Shaping a minibinder against an Acinetobacter SH3 domain-containing protein

How can a helical protein grip a surface where aromatic rings, exposed backbone and charged groups lie side by side? Nonpolar groups benefit from being covered, whereas polar groups need a partner in exchange for the water they lose. That was the problem posed by this site on an SH3 domain-containing protein from Acinetobacter.

The target sequence was: MKFKVIKKYESQYKKPIVVTCGTKIEIGLEDEQWKGWFFCKTHDNRGWIPKQVIDFKSDTEGLIIKDYTAKELDAKKGDLIEKIVELNEWIWGVNQSTLDKGWIPLDVLQKCIEDK

The starting binder, 93 residues long, was: DLFADVDFSGLTRVLRSMVRFIIELTRIPAFGFPAWRRARGLPGERSPEEDEEDLARRDARYAQAWRWLTADERRQALEVARRYLRRRGVPPQ

The predicted pose of the binder on its target:
């Protein structure tokens, strides 16, 4: 499934958080705009992690159950993004112009109409 | 909307959440739990004990994230929240 970028998106993070299965994390706030995303801390980084890869051990501690990166996708208006996974109003996708991969929010995307 | 007049421009995602939280903390006594739930889009049919537990859980998670911010990030969030609250000029109810 392809999406057209309708608003430029630039990554907010130079060093996105990266975690592997079994990593212990501290869990902070849930994003009230994009529910299901939790701001978390590892030994040396902080970042947004989707609840789907977290085994919550308590209200504030968890274990990563699937390798994950918070890397975001840079995209210009008009770029086409191939969706790989959709989680909590974001997609992990491929920018067809650059072949780069990452997270991009649905609110800068429009689903392509292909029957025309 | 409780946050309609807040200037979120230039804030990172975590700082937007922190500003919302700071403003929410100053307004909850004036609005009460049912109004707070409506402002956050939560269902309005919960017991007072459940609301207190939900709020305590949220507060703990926000407090953790606040500790992970830099001093500059904390100052930025506080500045945005204070500017908004001063501009409204409304005494506490």
């Amino acid at each position: 499934m392809k999406f057209k970028v309708i608003k430029k998106y630039e990554s907010q993070y130079k060093k996105p958080i990266v975690v592997t299965c079994g990593t212990k994390i501290e869990i902070g706030l849930e994003d009230e705009q994009w529910k299901g995303w939790f701001f978390c801390k590892t030994h040396d980084n902080r970042g947004w992690i989707p609840k789907q890869v977290i085994d919550f051990k308590s209200d504030t501690e968890g274990l990563i159950i699937k390798d994950y990166t918070a890397k975001e996708l840079d995209a210009k208006k008009g770029d086409l993004i191939e969706k790989i996974v959709e989680l909590n109003e974001w997609i992990w996708g491929v920018n067809q112009s650059t072949l780069d991969k990452g997270w991009i929010p649905l609110d800068v995307l429009q689903k392509c109409i292909e029957d025309k | 909307d409780l946050f309609a007049d807040v200037d979120f421009s230039g804030l990172t995602r975590v700082l937007r959440s922190m500003v919302r939280f700071i403003i929410e903390l100053t307004r909850i006594p004036a609005f009460g739990f049912p109004a707070w739930r409506r402002a956050r889009g939560l269902p309005g049919e919960r017991s007072p004990e459940e609301d207190e537990e939900d709020l305590a859980r949220r507060d703990a998670r926000y407090a953790q994230a606040w500790r992970w911010l830099t001093a500059d990030e904390r100052r930025q969030a506080l500045e945005v929240a204070r500017r908004y609250l001063r501009r409204r000029g409304v005494p506490p109810q």

All structures and effects here came from computational prediction, and none was confirmed by experiment. Each candidate was compared with the working design, the best one found up to that point.

The first candidate carried R13→T in the binder's first helix. The arginine had rested against the target's W34, W37, W48 and W90 and formed a salt bridge with D31. The predicted effect was negative. Threonine hydrogen-bonded to the target's Q12, but among the tryptophans it reached only W48, and the salt bridge disappeared. A short, neutral side chain probably could not serve both the rings and the acid.

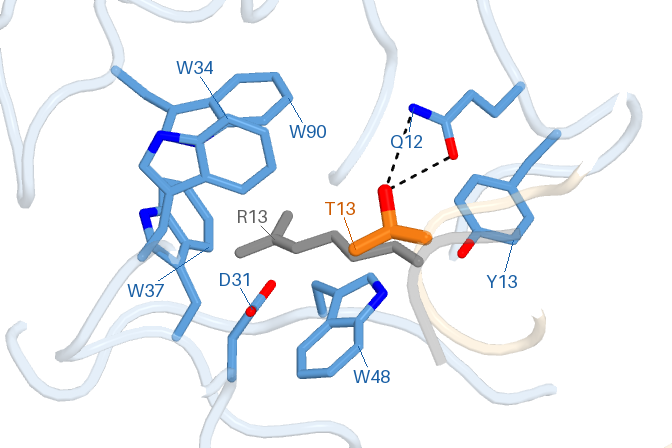
R13→T near target Q12, D31, W34, W37, W48 and W90, with the old side chain gray, the new one orange and target residues blue. Only one of the repeated predictions is pictured each time, with dashes for its possible hydrogen bonds; the discussion ignores those that don't recur across predictions.

R13→Q put a longer polar residue into the same acidic, aromatic surroundings. The calculation disfavored it. Glutamine hydrogen-bonded to the target's D31 and Q33 and touched W34 and W48, but missed W37 and W90. Neutral hydrogen bonds apparently did not replace arginine's charge and reach, so R13 stayed.

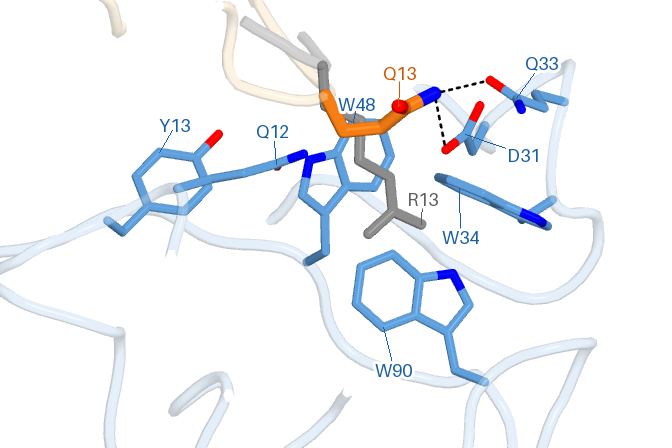
R13→Q with target D31, Q33, W34, W48 and W90.

In the third helix, A65→D replaced an alanine that only grazed the target's L29 and F39. This was predicted to impair binding severely. No reliable bound arrangement emerged, perhaps because a larger, charged group was hard to accommodate against those nonpolar side chains.

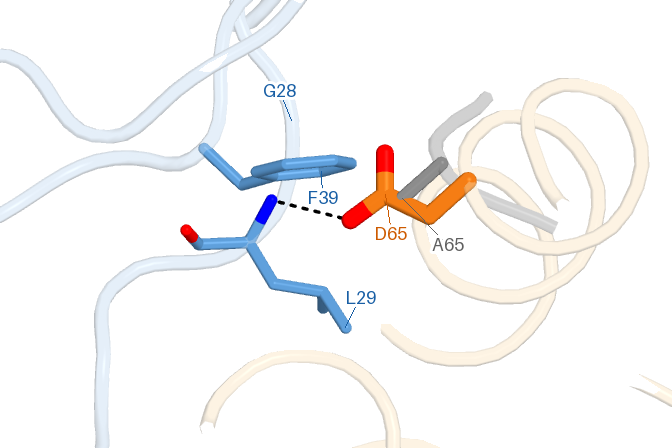
A65→D beside target G28, L29 and F39.

One turn along, W68→H changed a tryptophan that lay across the target's E26, I27, G28, F39, C40 and K41, with a backbone hydrogen bond to R46. The predicted effect was strongly negative, and the complex could not be modelled confidently. Histidine's smaller, more polar ring presumably could not cover this broad patch.

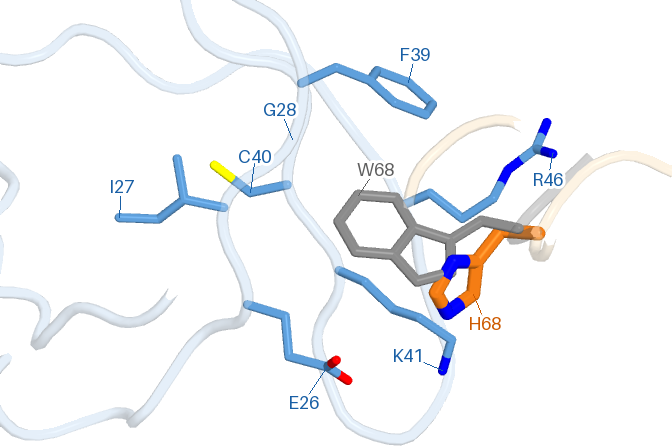
W68→H, laid onto the earlier design's pose, with target E26, I27, G28, F39, C40, K41 and R46.

Back in the first helix, S17→N altered a serine that sat against the target's L29. The edit was predicted to improve binding. Asparagine kept that contact and added hydrogen bonds to the target's D31 and the backbone of E32, although the binder's R40 stopped packing against E32. The amide seemed to have the length and polarity to engage this loop, and N17 entered the working design.

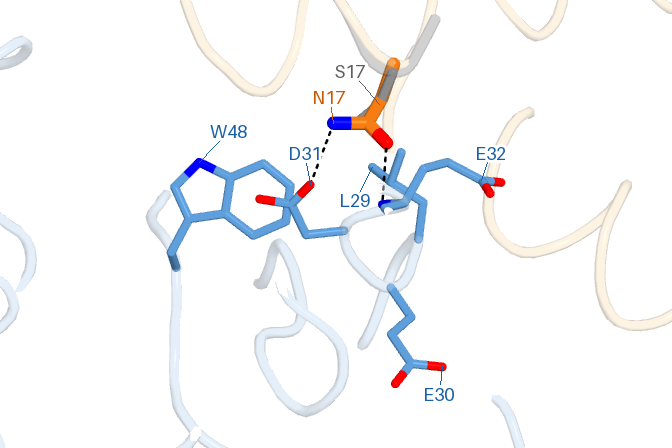
S17→N alongside target L29, D31 and E32.

N17→I then exchanged that amide, with its links to the target's L29, D31 and E32, for a branched hydrocarbon. Its predicted effect was negative. Isoleucine touched L29 and W48 but had no side-chain hydrogen bonds to offer, and the binder's R13 lost contact with W90. Polar pairing appeared to be worth more here than added nonpolar surface, and asparagine was retained.

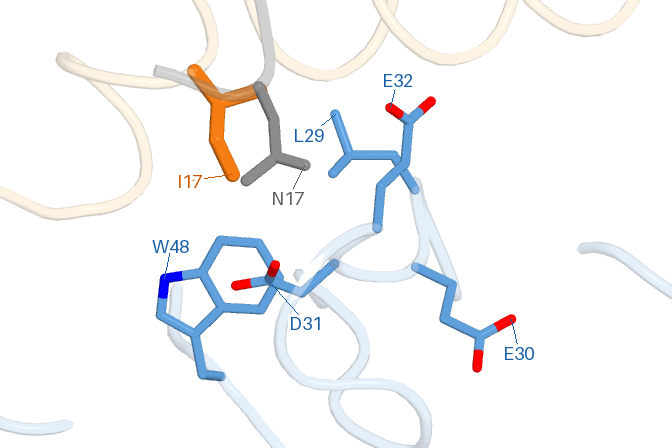
N17→I with target L29, D31, E32 and W48.

P91→L lay in a loop near the binder's C-terminus, where proline had no persistent contact with the target. The calculation favored this candidate. Leucine made no lasting contact either, so the interface did not explain the gain. L91 was carried forward alongside N17.

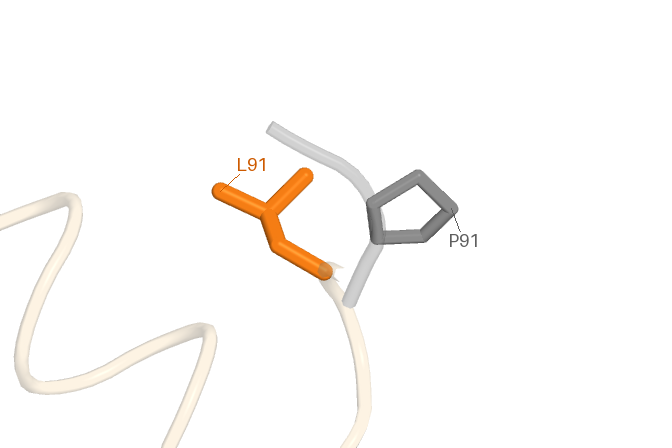
P91→L, with no target residue close enough to be drawn.

R20→L changed a first-helix arginine that also lacked a steady partner on the target. Predicted binding was essentially unchanged. Leucine just brushed the target's E32, to which the binder's Y62 gained a hydrogen bond. The position was probably too peripheral to matter much, and R20 remained.

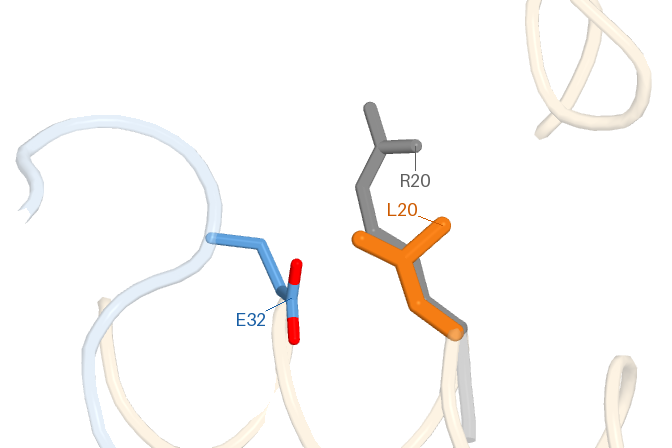
R20→L near target E32.

Q64→A shortened a third-helix glutamine that hydrogen-bonded to the backbone of the target's I27 and leaned on T60. The predicted effect was neutral. Alanine gave up both contacts, while the binder's R61 picked up packing against D59. That may have compensated, or the hydrogen bond may have offered little over one to water. The working design kept Q64.

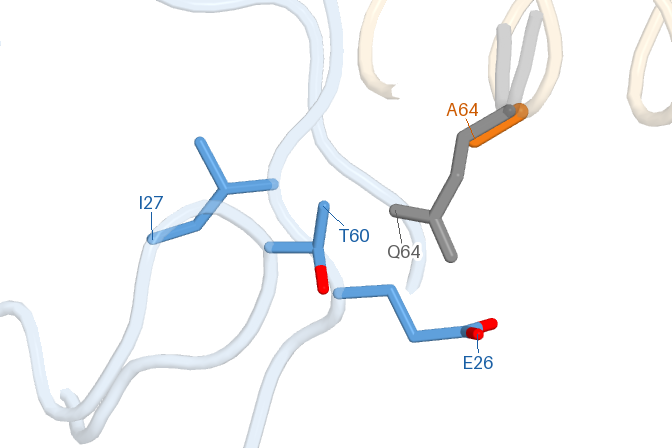
Q64→A with target E26, I27 and T60.

W68→Y placed another aromatic residue where tryptophan spanned the target's strands around G28 and F39. The calculation strongly disfavored it and found no dependable pose. Together with the histidine result, this suggested that the patch needed the size and shape of tryptophan's fused rings, beyond aromatic character alone.

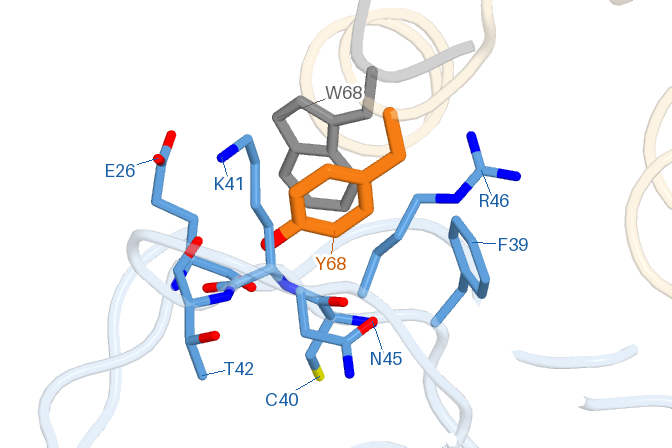
W68→Y, laid onto the earlier design's pose, with target E26, F39, C40, K41 and R46.

A65→I enlarged the alanine that lightly touched the target's L29 and F39. It was predicted to impair binding greatly. Isoleucine did pack against G28, L29 and F39, but the binder's R58 lost its salt bridge to E32, R57 its packing on D59, and Q64 its contact with T60. Since charged and nonpolar replacements both fared badly, space was the likely constraint: extra bulk may have pushed the helix out of place.

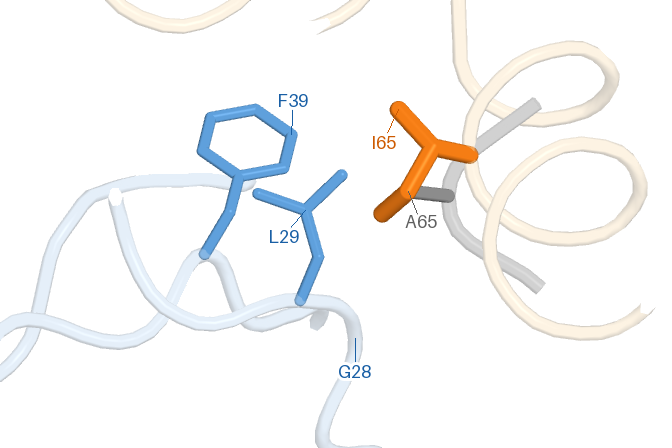
A65→I against target G28, L29 and F39.

In the fourth helix, E73→P replaced the glutamate that formed a salt bridge with the target's R46. The predicted effect was large and negative, leaving no trustworthy model of the complex. Proline removed the charge, but it also lacks a backbone NH and can distort a helix. This candidate could not separate those possible causes.

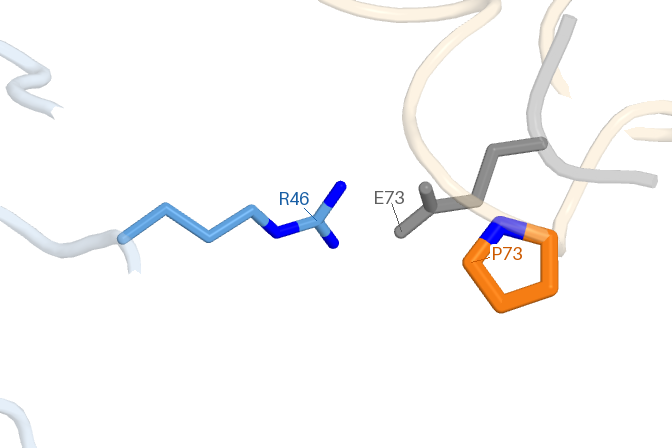
E73→P, laid onto the earlier design's pose, near target R46.

L69→M changed a loop leucine that made only glancing contact with the target's R46. The calculation disfavored the swap. Methionine touched R46 just as lightly, and the binder's R13 and A65 even gained contacts with Q12 and L29, respectively. The contacts did not account for the decline, and leucine stayed.

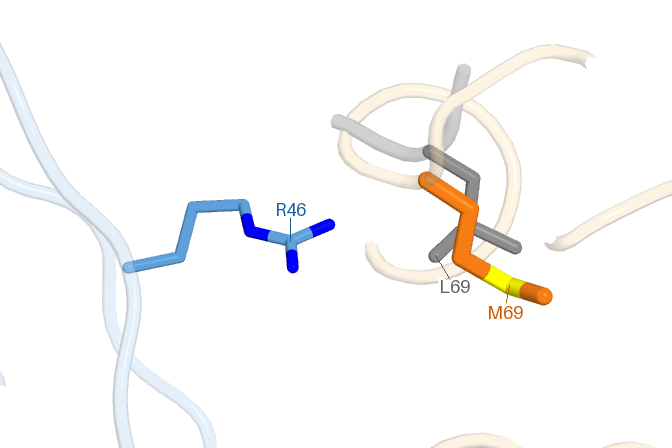
L69→M beside target R46.

R67→M altered a third-helix arginine with no stable target contact. It made no appreciable difference to predicted binding. Methionine likewise stayed clear of the target, although the binder's R61 gained contacts with F38 and the backbone of L29. Side chain 67 seemed to contribute little directly, and the edit was not kept.

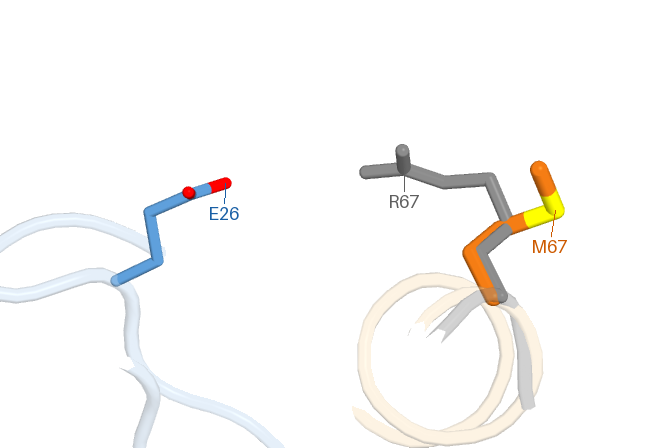
R67→M with target E26.

R61→L, on the same helix, replaced an arginine that covered the target's G28 and hydrogen-bonded to the backbone of D59. The calculation rated the two about equally. Leucine lost the hydrogen bond but still covered G28 and added T60, while the binder's V14 gained contact with W48 and Y62 with E32. These gains may have balanced the loss. The working design retained R61.

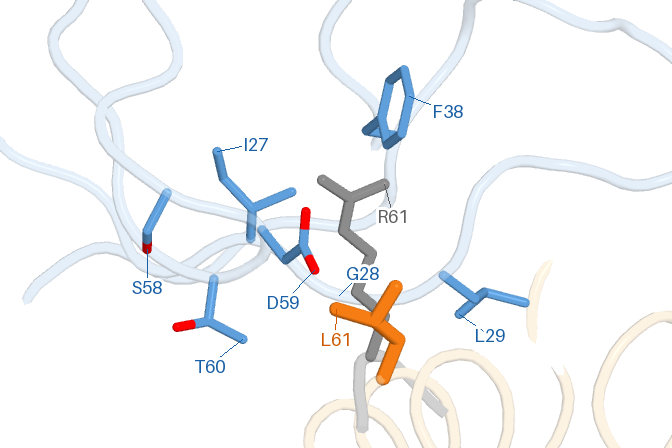
R61→L near target G28, D59 and T60.

R13→M put a long, uncharged side chain where arginine joined the target's tryptophan cluster and D31. This was predicted to impair binding. Methionine lay against D31, W34 and W48, but like threonine and glutamine it formed no salt bridge and missed W37 and W90. The shared pattern suggested that arginine supplied both reach and a positive charge, which can attract aromatic faces as well as an acid.

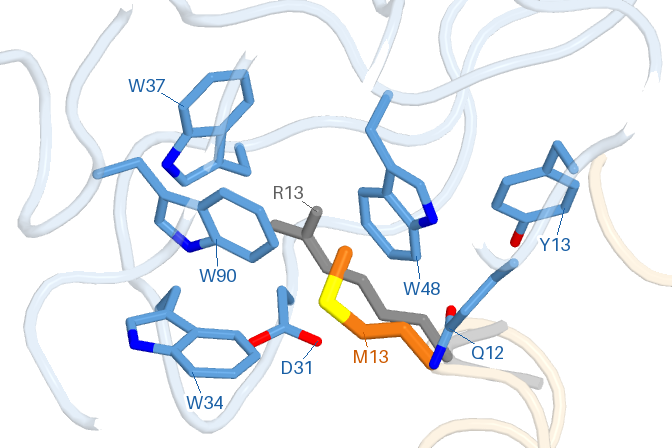
R13→M with target D31, W34, W37, W48 and W90.

The best design overall was therefore the starting binder with S17→N + P91→L. The calculation strongly favored it over the start, and its interface was modelled with confidence.

Its sequence was: DLFADVDFSGLTRVLRNMVRFIIELTRIPAFGFPAWRRARGLPGERSPEEDEEDLARRDARYAQAWRWLTADERRQALEVARRYLRRRGVLPQ

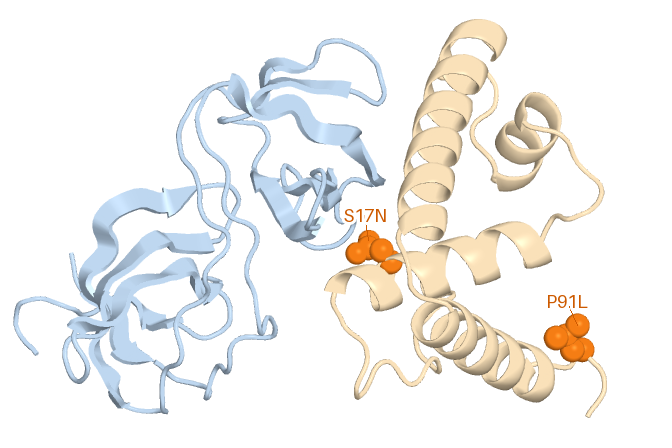
The whole final complex, with the target pale blue, the binder pale orange and the side chains that differ from the start as orange spheres.

What did this target want from a binder? The predictions favored arginine at binder position 13, between the target's tryptophans and D31, and tryptophan at 68, across the strands around G28 and F39. They favored asparagine at 17 for hydrogen bonding to the target's D31–E32 loop, and a small alanine at 65 facing L29 and F39. Glutamate at 73 paired with the target's R46, though only proline was tried in its place. Leucine was preferred at 69 and 91 for reasons the contacts did not reveal, while 20, 61, 64 and 67 each tolerated the replacement tried. The binder's V14 and Y62 supplied further packing, and R57 and R58 salt bridges, but none of these was varied. The changes to avoid, according to the predictions, were neutral residues at 13, a nonpolar side chain at 17, methionine at 69 and, above all, bulk at 65, smaller rings at 68 and proline at 73.